Scientist: The target is an HNH nuclease domain-containing protein from unclassified Aliceevansviridae.

Target sequence: MYRSFTGKERNKLYHSARWLGFAEAIRVKQLYLCYYCGKPNSKIVDHTVPVEIAPEAKFDRDNVKVVCARCHRFKTDFEHLHYGTGQYSELKPNAERLSAEEVKEELKKIQKKKALNALSMF

Starting minibinder: MTEEERRYRRIFRLIRAGEASRIQYRALKKLLREFRAQGGGIFPPLRDVDFDMPDDAFFAEMERLRPYLPR

Predicted structure:
């Protein structure tokens, strides 16, 4: 059941003055660099543990990172499987909460596997 | 090395390669201004830079210093 953090609550959060100021401070501190891959001009401020799982950490500086669009897509797909986030999925509130370094390692595995598959096509 | 140290190494590499954006330069100026205001020591290539200069002047100064920044 999809109850812990609705789309309306998410929209309200991300348009709030508190969030806008908080997110800009994070972007500046990270020099607009993606936490996971280092891509410049990265602007997405993303919760390491999704707000659906950890609503108490939505303004926790240790639970947000600036990320690029590509890493955000991979992380979103990973979270769908790990936490059950996403439309029509069943949330897994008791899933182990991963640190930013643990997520980074998971995304590295995904990137390495994809790169090896690309090489094998030749 | 700390995450902060990694970020500064990364931004200086981007600057040396001519790949840093104007918004990144603006963020760097703000962070260095704040660091100096708190009494922090700044690297010799940047030690005498005026972080209160207008953004365009700072961009030009950083482009001039580009070959002297740490790798």

Colleague: The structures and binding effects are computed, not measured, and may be mistaken.

Scientist: What does L31V, in the binder's second helix, do?

Colleague: It is predicted to be beneficial. Leucine touches target V28, K29 and L31, while the shorter valine keeps just the two hydrophobic partners. Binder E3 also loses its salt bridge to target K65, so the contacts don't readily explain the gain. This variant becomes the parent.

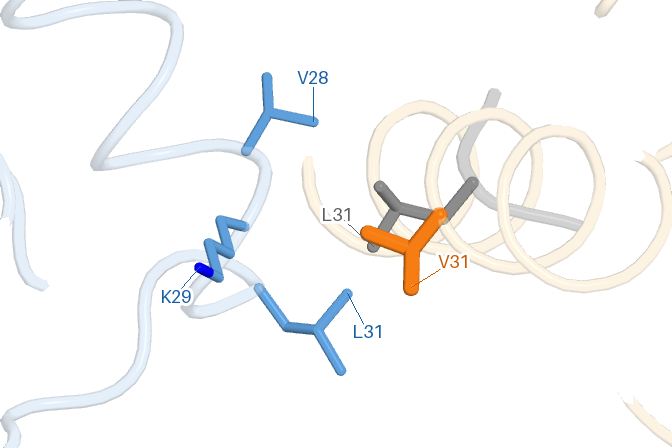
L31V beside target V28, K29 and L31, with the old side chain gray, the new one orange and target residues blue. Each close-up shows one of several predicted models, with close polar atoms joined by dashes; the description keeps to bonds found in a majority of the models.

Scientist: And V31A together with R36Q, in the same helix?

Colleague: The modelled interface deteriorates sharply, so the parent stays. Alanine hardly reaches target V28 and L31, although binder Y8 gains contact with the latter. Neither residue at 36 engages the target steadily, which makes the lost valine the likelier cause, though the mutations aren't separated.

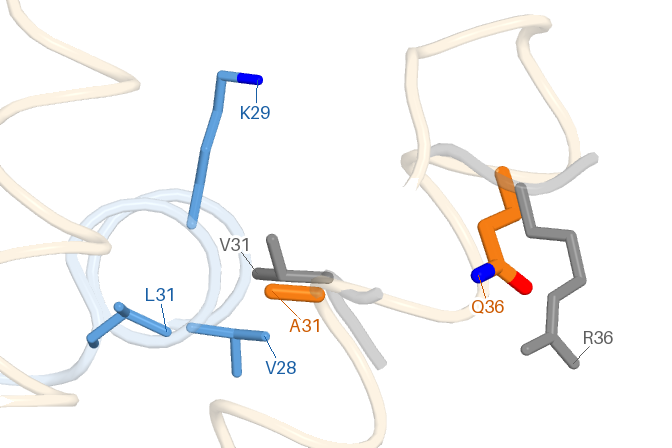
V31A and R36Q, with target V28, K29 and L31.

Scientist: What about I23K, early in the second helix?

Colleague: It is predicted to be very harmful. Isoleucine rests against target Y32, whereas the lysine variant has no reliable placement. A charged side chain may be a poor partner for that aromatic ring.

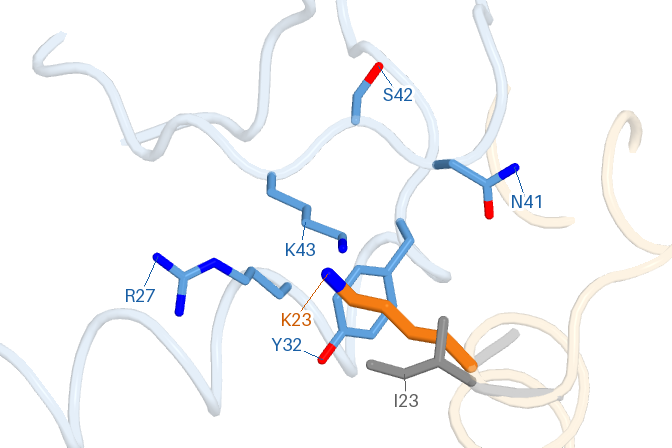
I23K laid onto the parent's pose, near target Y32, N41 and K43.

Scientist: A turn further along, how does A27N fare?

Colleague: It is predicted to bind far worse. Alanine nestles among target V28, L31 and Y32. With asparagine the binding position is uncertain, plausibly because a larger, polar group doesn't suit that hydrophobic spot.

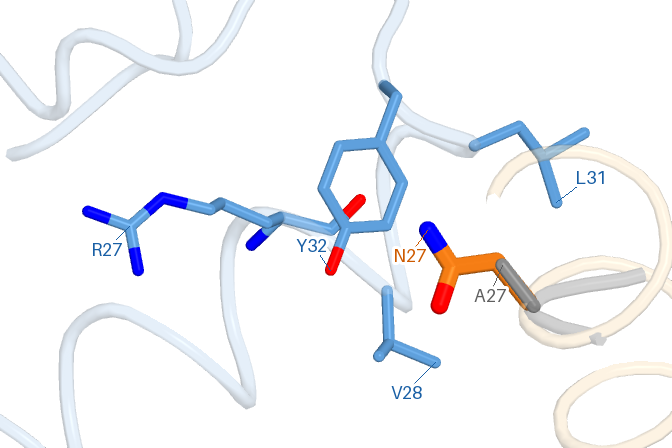
A27N superimposed on the parent's pose, with target V28, L31 and Y32.

Scientist: And L28K, next door?

Colleague: That is predicted to weaken binding greatly. Binder L28 lies against target L31, and the variant can't be placed with confidence. Lysine presumably replaces that nonpolar contact poorly.

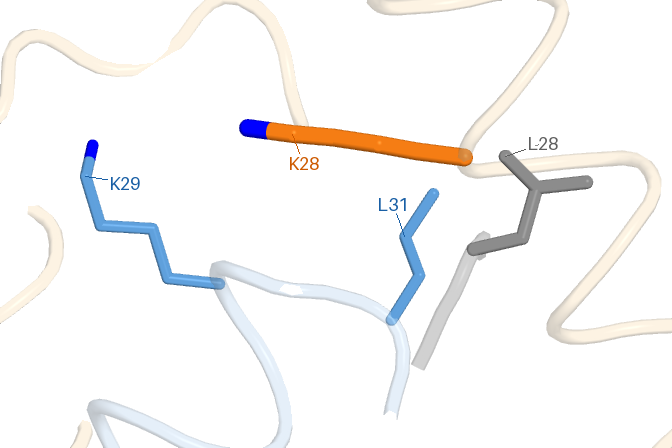
L28K with target K29 and L31.

Scientist: What if it's L28I instead?

Colleague: This too is predicted to be strongly deleterious, with no dependable bound arrangement. Isoleucine is just as hydrophobic but branches nearer the backbone, so meeting target L31 seems to depend on shape. The parent still carries only L31V.

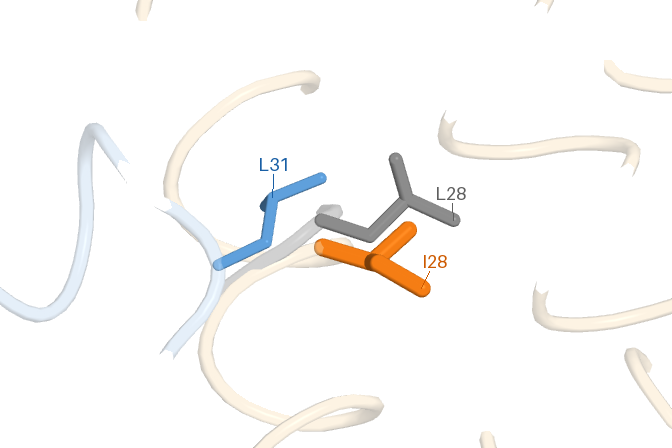
L28I beside target L31.

Scientist: How about R7N in the first helix, with G41K in a loop?

Colleague: The modelled interface improves, and both mutations join the parent. R7 hydrogen-bonds to the backbone of target K29 and touches Q30, while N7 leans on target L33. Position 41 has no steady contact either way, and binder R10 now sits near the like-charged target K104. The shifted contact at 7 may help, but neither mutation can be credited alone.

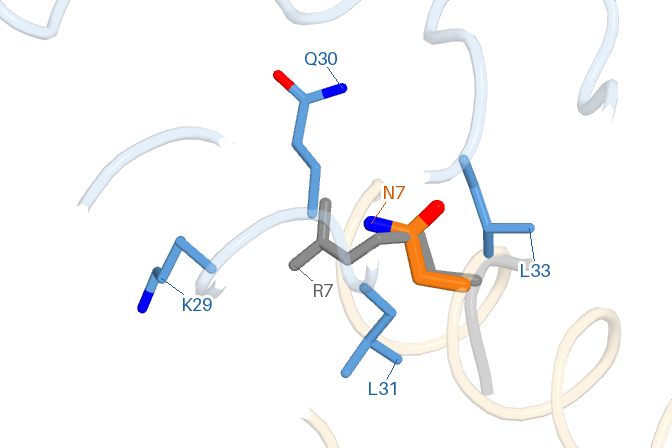
R7N with target K29, Q30, L31 and L33.

Scientist: What happens with S21H, in the loop before the second helix, plus Q24H within that helix?

Colleague: The pair is predicted to be highly deleterious. In the parent, S21 hydrogen-bonds to target N41, and Q24 to the backbone of target L31. The variant has no trustworthy pose. Bulky rings may not reproduce those bonds, and either mutation could be responsible.

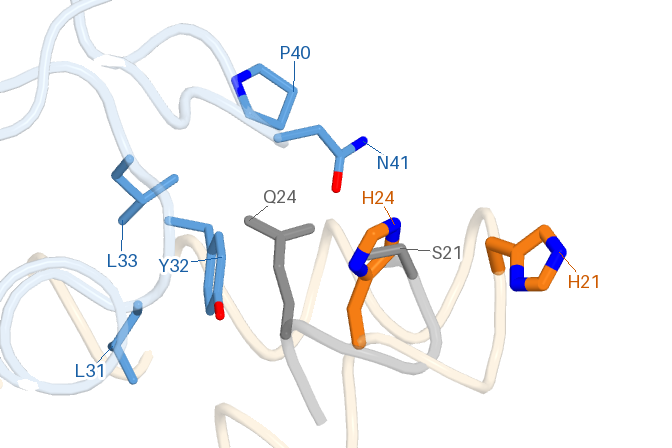
S21H and Q24H laid onto the parent's pose, near target L31, P40 and N41.

Scientist: Back at position 23, what does I23H do?

Colleague: It is predicted to bind worse. Histidine still meets target Y32, and binder R10 is no longer near target K104. The more polar ring probably makes a poorer partner for tyrosine than isoleucine does.

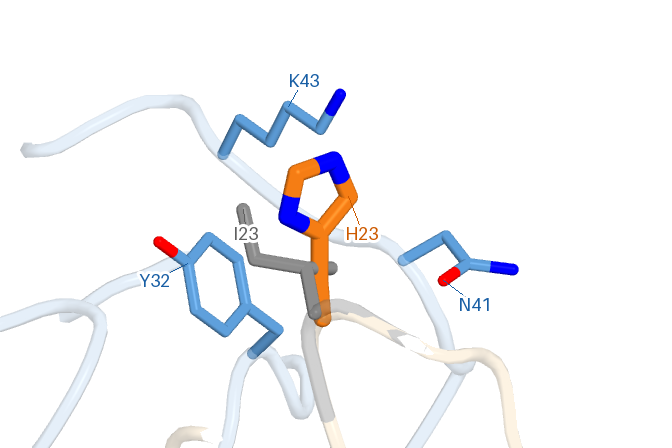
I23H with target Y32, N41 and K43.

Scientist: And A27W?

Colleague: Binding is predicted to weaken drastically, and no clear placement emerges. Tryptophan is probably too big for the space alanine fills against target V28, L31 and Y32.

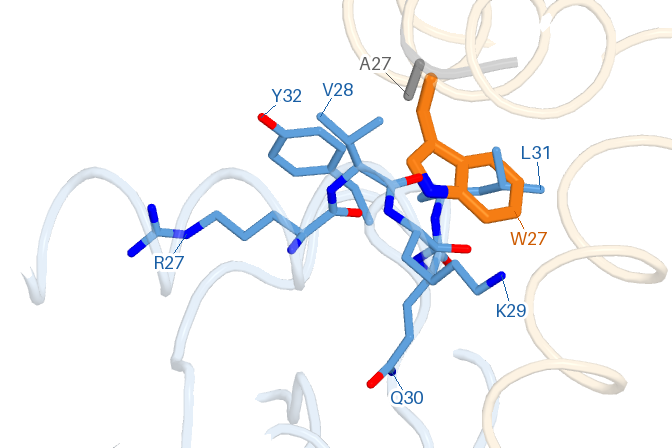
A27W overlaid on the parent's pose, among target V28, L31 and Y32.

Scientist: How does A27F compare with the parent?

Colleague: It is also predicted to bind far worse, again without a reliable pose. Since polar and aromatic replacements all fare badly, size looks like the shared problem.

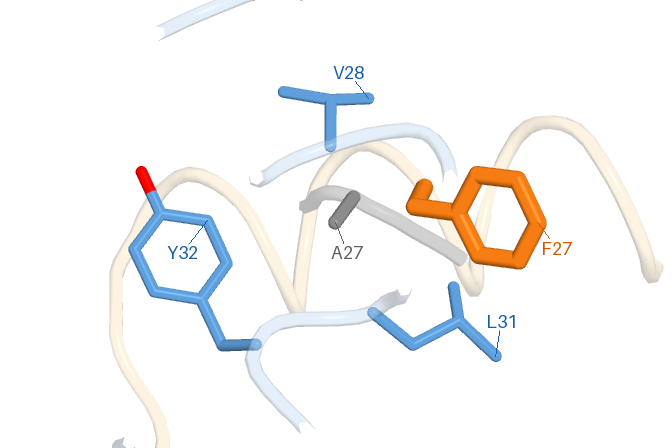
A27F with target V28, L31 and Y32.

Scientist: What about E3T, early in the first helix, combined with Q24W?

Colleague: Together they are predicted to be very harmful. In this parent, E3 touches target Y35 and again pairs with K65, while Q24 bonds to the target L31 backbone. Threonine removes the charge and tryptophan the amide, but the variant's placement is uncertain and their effects can't be separated.

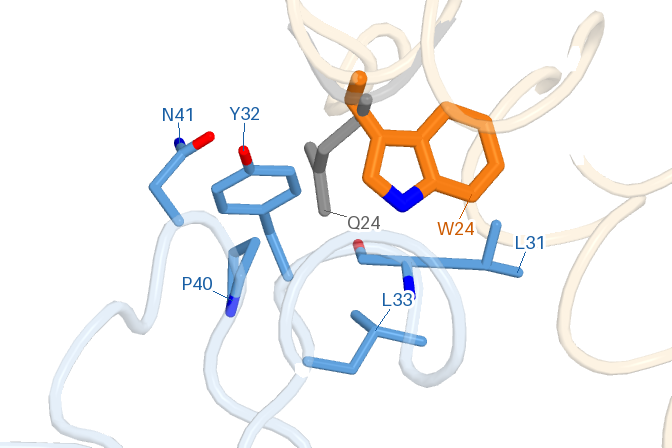
Q24W laid onto the parent's pose, near target L31, Y32 and P40.

Scientist: And Q24N on its own?

Colleague: The modelled interface deteriorates greatly. Asparagine keeps the bond to the target L31 backbone. Binder R10 even gains a backbone bond to target C34, and binder I11 and I23 reach target L33 and N41 respectively, though binder N7 leaves L33. The shorter amide may force a less favorable fit, but the contacts don't explain so large a loss.

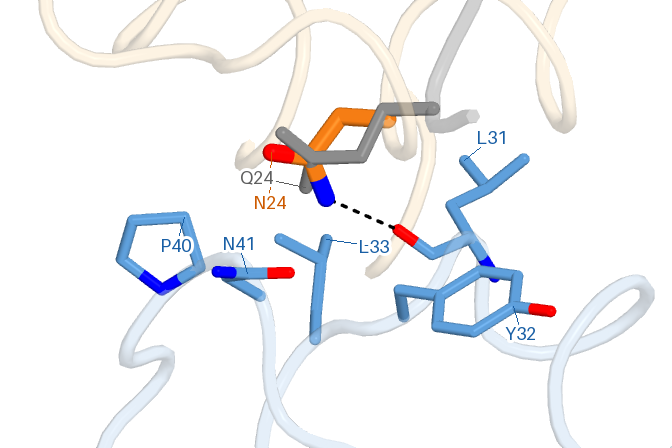
Q24N with target L31, L33, P40 and N41.

Scientist: What does I23A give?

Colleague: It is predicted to be deleterious. Alanine still touches target Y32, but probably covers less of the ring than isoleucine.

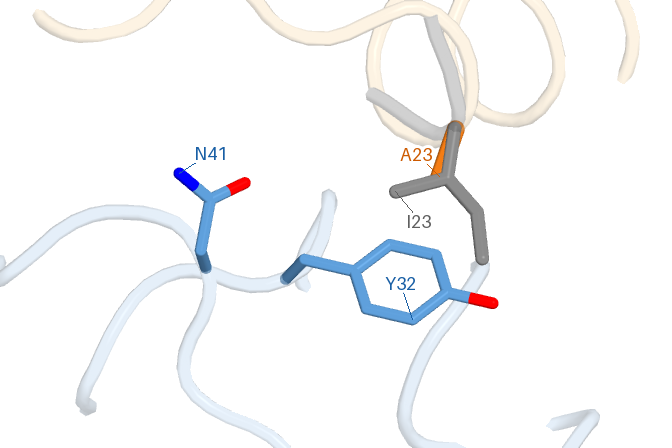
I23A beside target Y32 and N41.

Scientist: And V31I, further down that helix?

Colleague: The prediction is weaker binding. Isoleucine keeps target V28 and L31 and adds K29, as the original leucine does, while binder R10 parts from target K104. Valine seems the best-fitting size here, and the parent remains L31V, R7N and G41K.

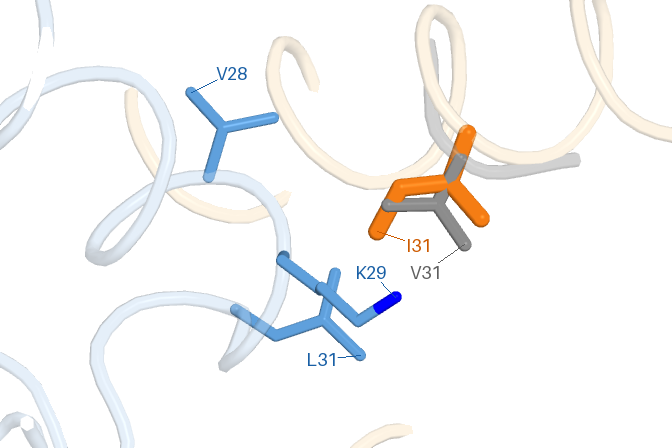
V31I with target V28, K29 and L31.

Scientist: What about reversing a charge in the first helix with R13E?

Colleague: That is predicted to strengthen binding, and it is carried forward. Neither side chain contacts the target steadily. However, binder R10 gains a hydrogen bond to the backbone of target G38 and no longer sits near the positive target K104. Glutamate may act indirectly, steering that arginine from one helical turn away.

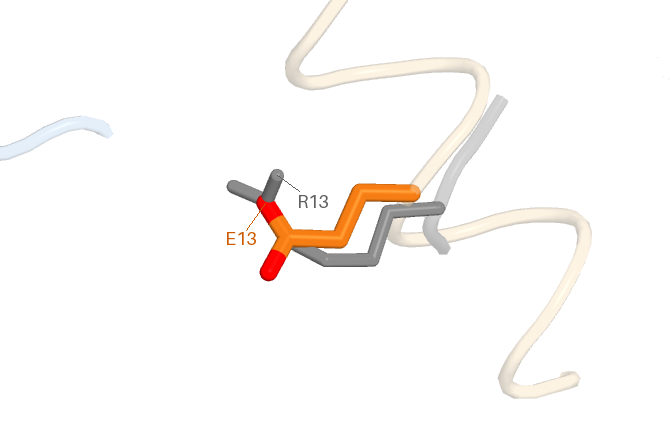
R13E, with no target residue close enough to be drawn.

Scientist: How does the neighboring L14I fare?

Colleague: It is predicted to be neutral, so the parent keeps leucine. Both side chains rest on target P40, and binder I11 gains contact with target L33. The proline apparently accepts either hydrophobic shape.

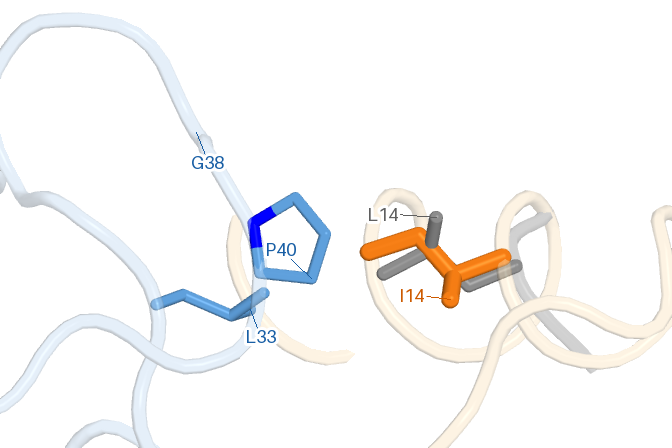
L14I with target L33, G38 and P40.

Scientist: And R6M, also in the first helix?

Colleague: It is predicted to be harmless, but offers no gain and isn't kept. R6 forms a salt bridge with target E101 while lying near target K104, which methionine merely grazes. Losing an attraction and a repulsion together may roughly cancel out.

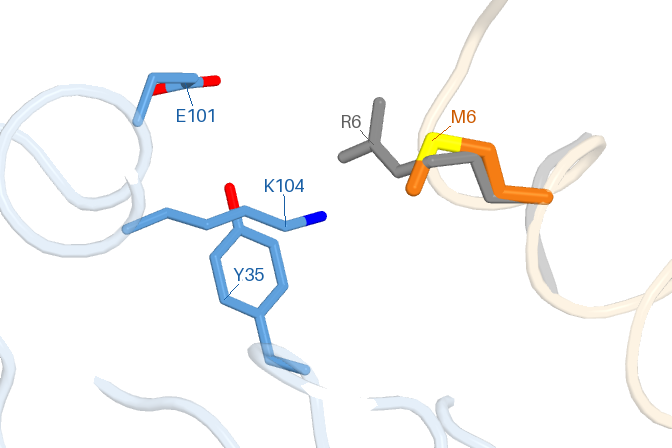
R6M with target Y35, E101 and K104.

Scientist: Which design is best overall?

Colleague: The one carrying R7N, R13E, L31V and G41K. It is predicted to bind far better than the start, with a confidently modelled interface.

Final sequence: MTEEERNYRRIFELIRAGEASRIQYRALKKVLREFRAQGGKIFPPLRDVDFDMPDDAFFAEMERLRPYLPR

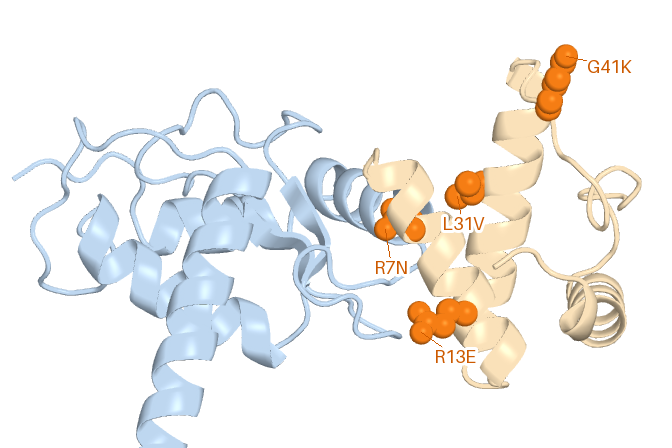
The final complex, with the target pale blue, the binder pale orange and side chains that differ from the start as orange spheres.

Scientist: So what does this target want from a binder?

Colleague: The predictions favor closely fitted nonpolar side chains over target V28, L31 and Y32. On the binder, that means isoleucine at 23, a small alanine at 27, leucine at 28 and valine at 31, with I11 also meeting target L31. Binder position 14 takes leucine or isoleucine against target P40.

Around that patch, they favor glutamine at binder 24, bonding to the target L31 backbone. The best model also has hydrogen bonds from binder S21 and R10 to target N41 and G38, and salt bridges from binder E3 and R6 to target K65 and E101, though R6 appears replaceable. Binder N7 lies on target L33, and glutamate at 13 seems to help from outside the interface.

The predictions argue against enlarging binder position 27, putting lysine at 23 or 28, or shortening 23 or 24. Even conservative swaps such as L28I and V31I are expected to cost affinity, which suggests that shape matters here as much as hydrophobicity.